A binder for this site on the HIT domain-containing protein from Stentor coeruleus has to cover a group of isoleucines and other nonpolar side chains while accommodating the charged residues and exposed loop backbone around them. The starting point is a helical minibinder of 68 residues. Every structure and every effect on binding described here is a computational prediction, not a measurement.

Target sequence: MSESNSPHIPKDGEDSIFDKIVKREIPSTVVYEDDLVMAFRDIAPKAPVHILLIPKNRDGLTRMSVAEEKHKAIFGHMLWASSEIARREGLAEGWRLVINDGPNGGQVVYHLHMHILGGEKLGDFNKL

Starting binder: MSLEELKRRVRELAEEAIRFFRERGEDGAERAERYMDELEAAEDDEELWEIFWIIAFFYEEEKRKLAQ

The predicted pose of the binder on its target:
């Protein structure tokens, strides 16, 4: 799934699929929500626990590479929230937090999201 | 990858779900055909993945209900 066609990148004011999930226009299994973020289960999980964590306000964050200094606070909150979600999901034996950026990172939906993966012994990183 | 090749891959990913719905009476078969039409009509990759998400979500939800 690695490239060729340009991925659709939502313009300002245009909803991504994750914006539609925040608005409840597309269904999801929500596992955490506060004023700033929402987390829901991936519909094609790669581990027994596979959760997507997103900012509810995209604020131009289509991908990690476009981050600006103003986004520091939401990133800090997301890191904290990922830890809280992992605790609630019973991942005491360990878990992995992943951000895919751009085509080489395997990004498909251009709304910044963190993957929370766990619930089993995870494999080693691929060769780099 | 062209949009047409991506559609082919996504249709393959959705194949199990589509088959499931086809086997669920006349209403299920109509639903399966609507899903297939939507996948074919998608105009970009974001729309295609949105449709796939919906299909997969309801497939897993219906399977869960039957297992009860």
């Amino acid at each position: 799934m690695s490239e060729s066609n340009s991925p659709h990148i939502p313009k300002d004011g245009e909803d991504s699929i994750f914006d539609k999930i925040v608005k409840r226009e597309i269904p999801s299994t929500v596992v955490y929500e506060d004023d700033l973020v929402m987390a829901f289960r991936d519909i094609a999980p790669k581990a027994p626990v596979h959760i997507l964590l997103i900012p509810k306000n995209r604020d131009g964050l289509t991908r990690m590479s476009v981050a600006e200094e103003k986004h520091k606070a939401i990133f800090g909150h997301m890191l904290w929230a990922s830890s809280e979600i992992a605790r609630r999901e019973g991942l005491a034996e360990g878990w992995r937090l992943v951000i895919n950026d751009g085509p080489n990172g395997g990004q498909v939906v251009y709304h910044l999201h963190m993957h929370i993966l766990g619930g089993e012994k995870l494999g080693d990183f691929n060769k780099l | 990858m062209s949009l047409e090749e991506l559609k082919r891959r996504v249709r393959e990913l959705a194949e199990e779900a589509i088959r499931f719905f086809r086997e669920r009476g006349e209403d299920g078969a109509e639903r399966a055909e609507r899903y297939m039409d939507e996948l074919e009509a998608a105009e970009d990759d974001e729309e295609l993945w949105e449709i796939f998400w919906i299909i997969a979500f309801f497939y897993e939800e219906e399977k869960r209900k039957l297992a009860q």

Labels such as I43 always mean target residues, while binder residues are given by position. The binder's third helix supplies most of the starting contacts.

The first design changes E to Y at position 46 and E to I at position 50. Glutamate 46 lies against H8 and hydrogen-bonds to the I17 backbone, while glutamate 50 contacts I17, K20 and I26 and forms a salt bridge with K20. Predicted binding is about the same, and neither substitution is kept. The tyrosine touches H8, D15, S16 and K20 and bonds to the D15 backbone, perhaps offsetting the salt bridge that isoleucine cannot make.

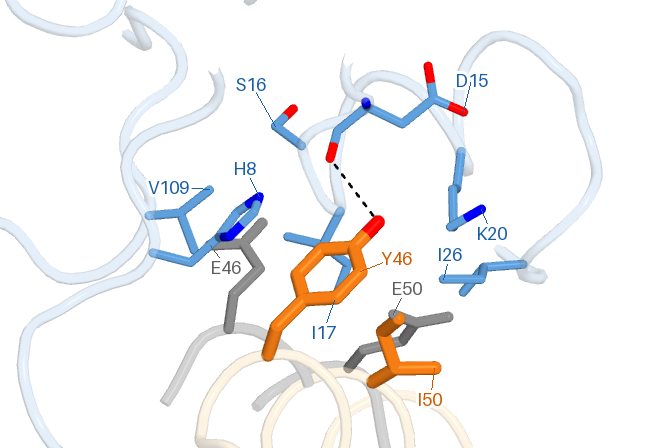
Positions 46 (E to Y) and 50 (E to I) near H8, D15, I17 and K20, with old side chains gray, new ones orange and target residues blue. Dashes in these pictures mark polar contacts in a single prediction; only those that persist from model to model count as bonds in the text.

Next come K to R at position 7, which has no steady target contact, and A to L at position 56, which rests on I43. The result is expected to be a stronger binder and becomes the working design. Leucine plausibly covers more of I43 than a methyl group can, though the arginine, still without steady contact, may contribute. Tryptophan 53 also gains a contact with D42.

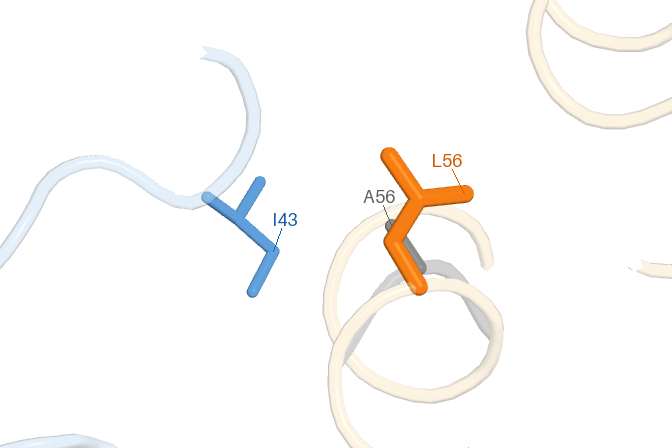
A to L at position 56, beside I43.

Both acidic residues replaced in the following design lie against H8: D to S at position 44, and E to H at position 46, where the glutamate also touches S16 and bonds to I17. The pair is predicted to diminish binding and is dropped. Serine leaves the target, and histidine keeps H8 and S16 but loses the backbone hydrogen bond. Either loss could be responsible.

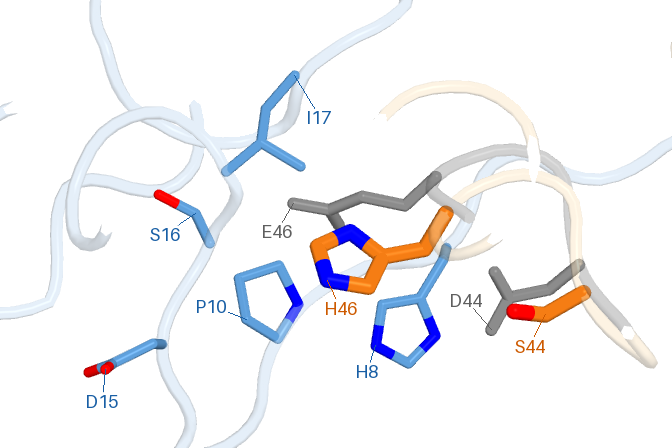
D to S at position 44 and E to H at position 46, near H8, S16 and I17.

Another design combines D to N at position 44, against H8, with F to Y at position 57, against P27, S28 and I43. Expected binding is essentially unchanged, so the working design stays. Both new side chains resemble the old in shape and keep the same neighbors.

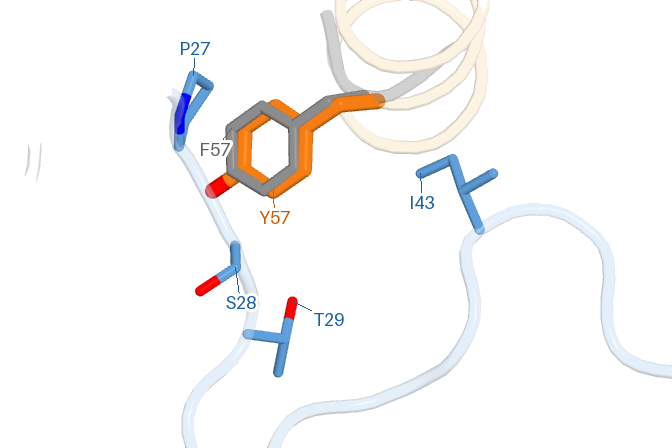
F to Y at position 57, with P27, S28, T29 and I43.

F to Y at position 57 is then paired with E to K at position 50, the salt-bridge partner of K20. This is expected to be a far weaker binder, with no reliable bound structure, and is discarded. Since the tyrosine was just tolerated, suspicion falls on the lysine, which would put a positive charge beside K20.

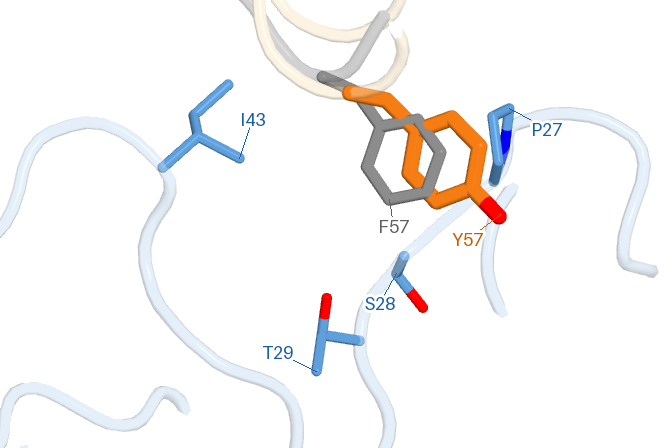
F to Y at position 57, among P27, S28, T29 and I43.

The next substitutions are E to P at position 46, the residue bonded to I17, and F to K at position 52, which grazes I43 and A44. They are predicted to diminish binding sharply, and the model cannot place the binder with confidence. Proline may distort the helix as well as remove the hydrogen bond, and lysine brings charge to a nonpolar patch. Neither is retained.

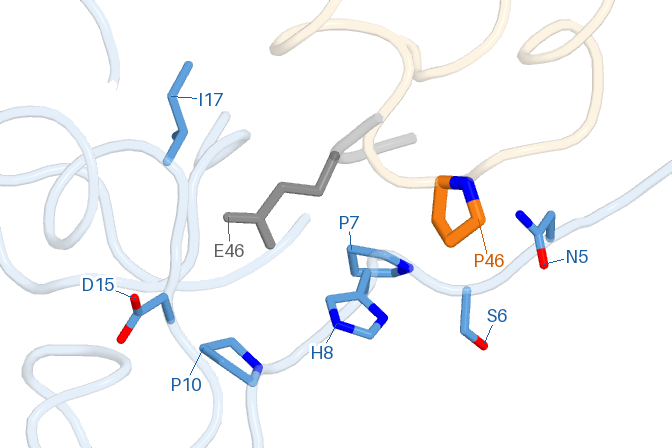
E to P at position 46, overlaid on the earlier design's pose near H8, D15 and I17.

S to R at position 2, which brushes S4 and N5, comes with F to M at position 57, over P27, S28 and I43. A much weaker binder is expected, again without a dependable pose, and the design is set aside. Flexible methionine may be a poor replacement for a flat ring against proline, although the arginine cannot be ruled out.

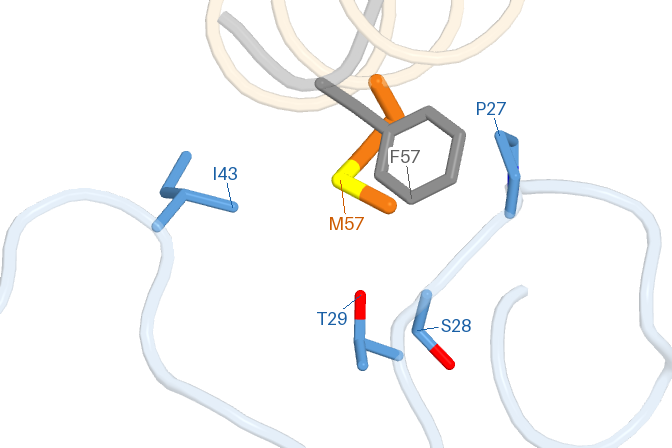
F to M at position 57, beside P27, S28 and I43.

The following design changes D to H at position 45 and W to Y at position 53. The aspartate touches P7 and H8 and bonds to the H8 backbone. The tryptophan contacts I17, I21, I26, F40, D42, I43 and L52 and bonds to the P27 backbone. These substitutions are predicted to diminish binding greatly, leave no trustworthy complex, and are rejected. Tyrosine probably cannot reproduce the indole's fit and hydrogen bond, but the change at 45 may also cost.

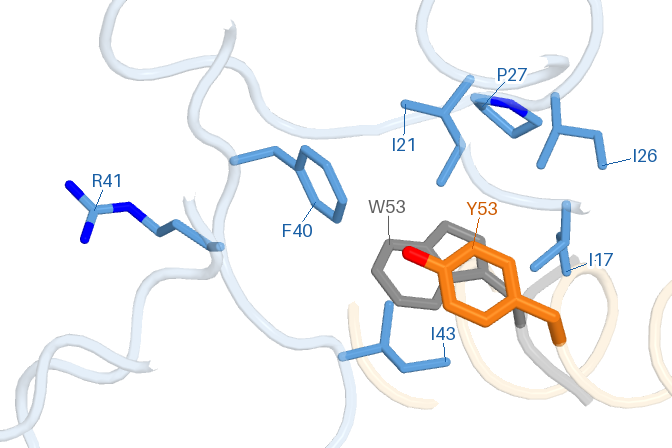
W to Y at position 53, surrounded by I17, I21, I26, P27, F40 and I43.

Two positions facing the target's N-terminal loop change next: S to F at position 2, near S4 and N5, and D to Q at position 45, on P7 and H8. The design is expected to be a weaker binder and is not kept. Position 2 gains a backbone-to-backbone hydrogen bond with S4, but glutamine only skims S6, P7 and H8. Its failure to bond to H8 may outweigh that gain.

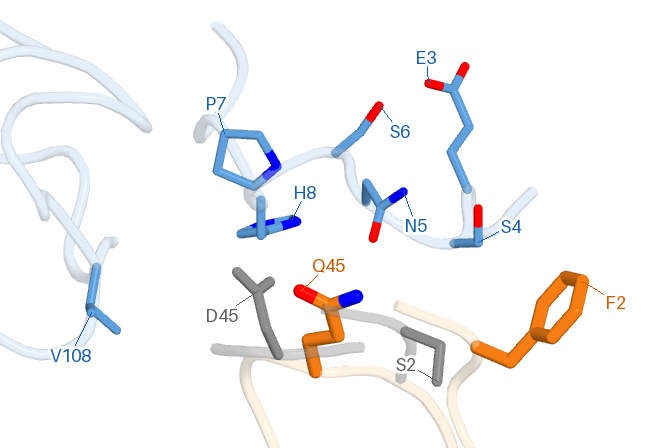
S to F at position 2 and D to Q at position 45, along the loop from E3 to H8.

M to Q at position 1, lightly touching N5, is combined with W to L at position 49, which lies on V108. Together they are predicted to boost binding, giving a new working design. Glutamine has no steady contact, and leucine only brushes I17, V108 and V109. The binder shifts, however: leucines 3 and 6 of its first helix now meet V108, while aspartate 45 releases P7 and H8. Removing the bulky indole may allow this new seating.

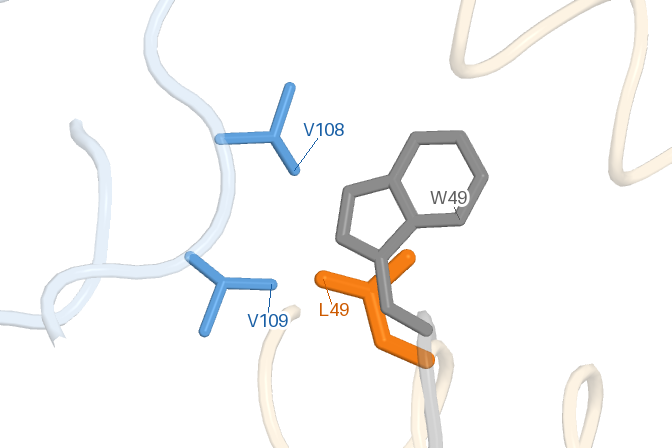
W to L at position 49, next to V108 and V109.

From there, a design changes S to T at position 2, which grazes G106, and E to R at position 60, which has no steady contact. It is expected to be a stronger binder, and both substitutions carry forward. Arginine reaches I43 and P45, suggesting that its long aliphatic stem extends the covered surface. Threonine makes no lasting contact, but nearby leucine 3 gains N5 and S6, so the credit may be shared.

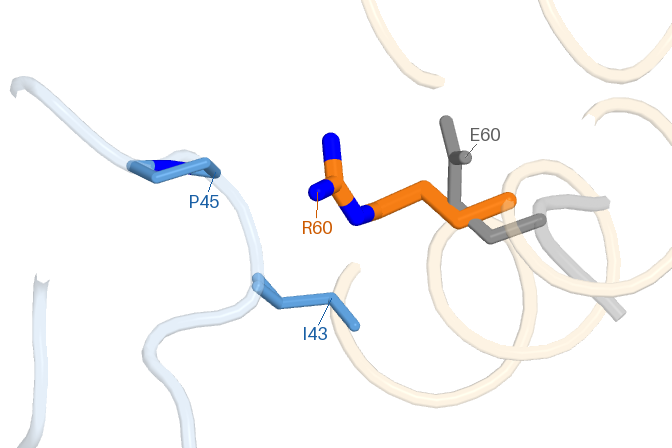
E to R at position 60, with I43 and P45.

D to N at position 44, now just brushing M1, is tried with E to S at position 46, still on H8 and bonded to I17. The combination is predicted to diminish binding and is dropped. Asparagine has no steady contact, and serine keeps H8 without the hydrogen bond. As asparagine was tolerated earlier, the short serine is the likelier cause.

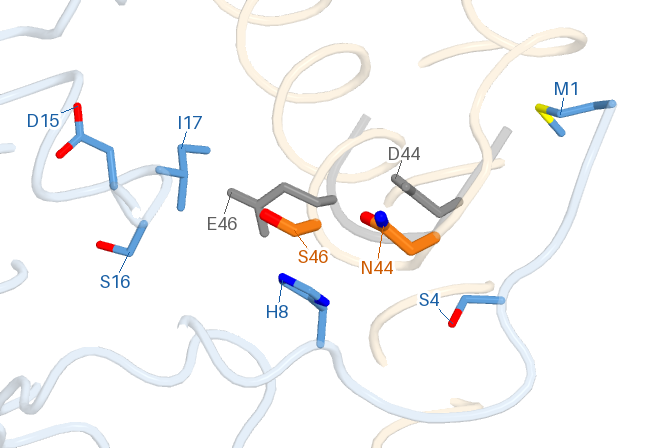
D to N at position 44 and E to S at position 46, near M1, H8 and I17.

The same D to N at position 44 next accompanies I to R at position 54, which lies on I26. A far weaker binder is expected, and the working design stands. Arginine moves from I26 to P27, and tryptophan 53 loses D42. Breaking a snug pairing of two isoleucines probably accounts for much of the loss.

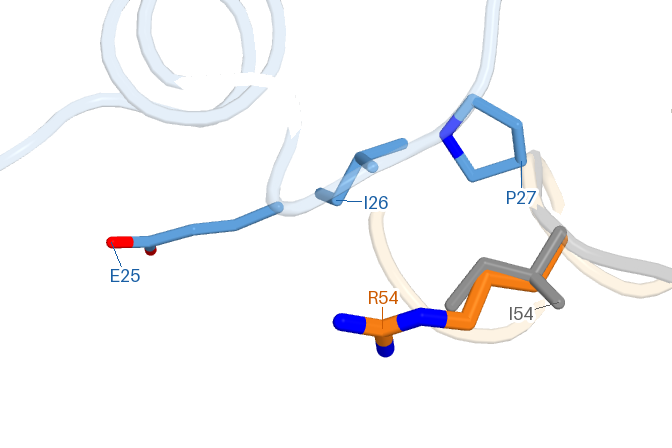
I to R at position 54, beside E25, I26 and P27.

Another design joins I to R at position 54 with F to R at position 52, which now rests on I43. This is predicted to diminish binding severely and is discarded. Arginine 54 bonds to the E25 backbone and arginine 52 only grazes I43 and A44, while leucines 3 and 6 lose their contacts. One hydrogen bond apparently cannot repay so much lost packing.

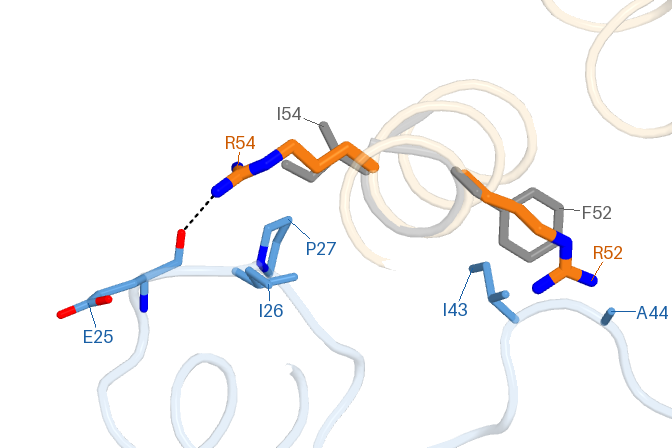
F to R at position 52 and I to R at position 54, near I43, A44, E25 and I26.

I to R at position 54 is also tested with E to A at position 4, which lightly touches N5. The outcome is an expected weaker binder, which is not adopted. Alanine leaves the target and arginine only skims I26 and P27. Leucine 49 gains I17, but tryptophan 53 loses D42 and L52. Three different partner substitutions now point to arginine 54 as a liability, though the contacts do not explain the milder loss here.

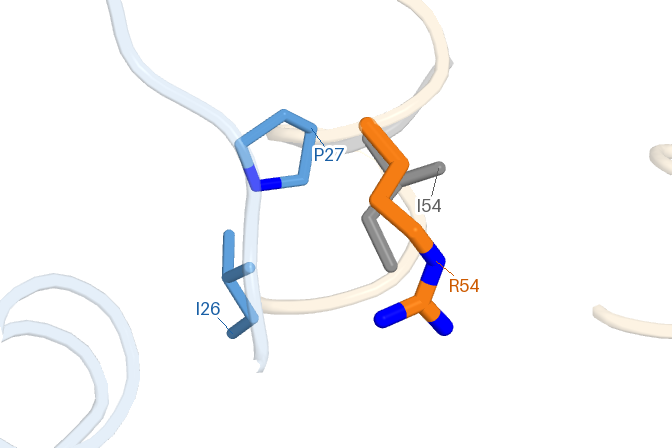
I to R at position 54, with I26 and P27.

The next design changes E to L at position 50, which spans I17, K20 and I26, and F to K at position 52, on I43. It is predicted to diminish binding and is set aside. Leucine retains only I26, and lysine has no steady contact. Aspartate 45 regains H8, but leucines 3 and 6 let go. Since isoleucine was tolerated at 50 alongside tyrosine 46, the lost salt bridge may matter less than the lost nonpolar contacts.

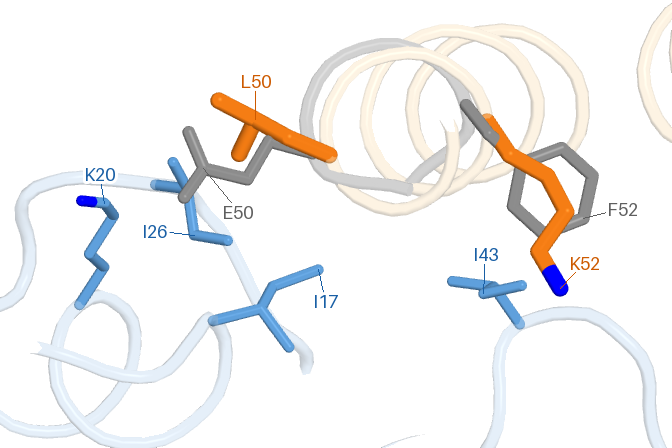
E to L at position 50 and F to K at position 52, near I17, K20, I26 and I43.

F to Q at position 52, on I43, is paired with R to I at position 60, on I43 and P45. This is expected to be a weaker binder, and neither substitution is kept. Glutamine makes no steady contact, and the shorter isoleucine holds I43 but misses P45, so either change could explain the result.

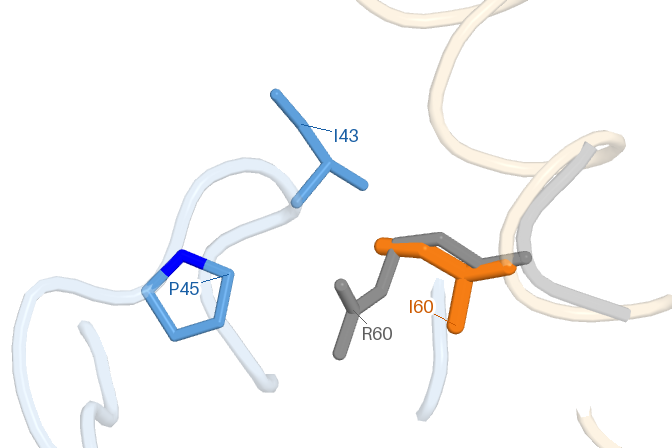
R to I at position 60, beside I43 and P45.

The best design overall carries M to Q at position 1, S to T at position 2, K to R at position 7, W to L at position 49, A to L at position 56 and E to R at position 60. It is expected to be a far stronger binder than the start. Its interface is modelled with confidence and includes a hydrogen bond from arginine 7 to the S4 backbone.

Final binder: QTLEELRRRVRELAEEAIRFFRERGEDGAERAERYMDELEAAEDDEELLEIFWIILFFYREEKRKLAQ

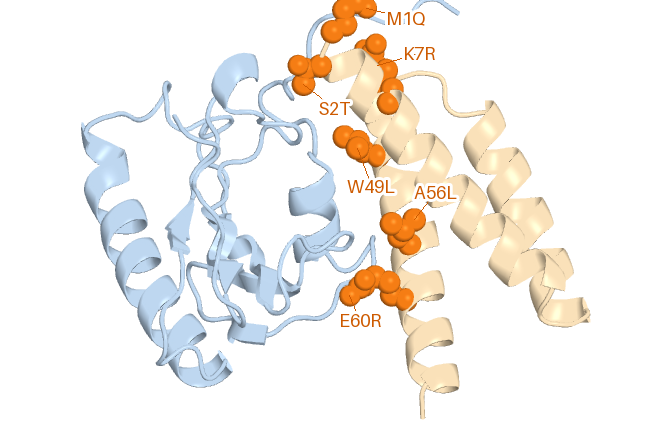
The whole final complex, with the target pale blue, the binder pale orange and side chains that differ from the start as orange spheres.

The predictions favor a helix anchored by tryptophan at position 53, set among I17, I21, I26, F40, I43 and L52 and bonded to the P27 backbone. Around it they favor isoleucine at 54 for I26, aromatic rings at 57 and 58 for P27, phenylalanine at 52 and leucine at 56 for I43, and a long arginine at 60 that reaches P45. Position 46 appears to need a side chain able to hydrogen-bond to the target backbone, as glutamate and tyrosine do, and glutamate at 50 complements K20. Leucine at 49 accompanies a seating in which leucines 3 and 6 join the interface. The choices to avoid are lysine at 50, polar or charged residues at 52, arginine at 54, proline at 46, a smaller ring at 53 and a nonaromatic residue at 57. Because every design changes two positions at once, these preferences remain inferences, best supported where a pattern repeats, as at 52 and 54.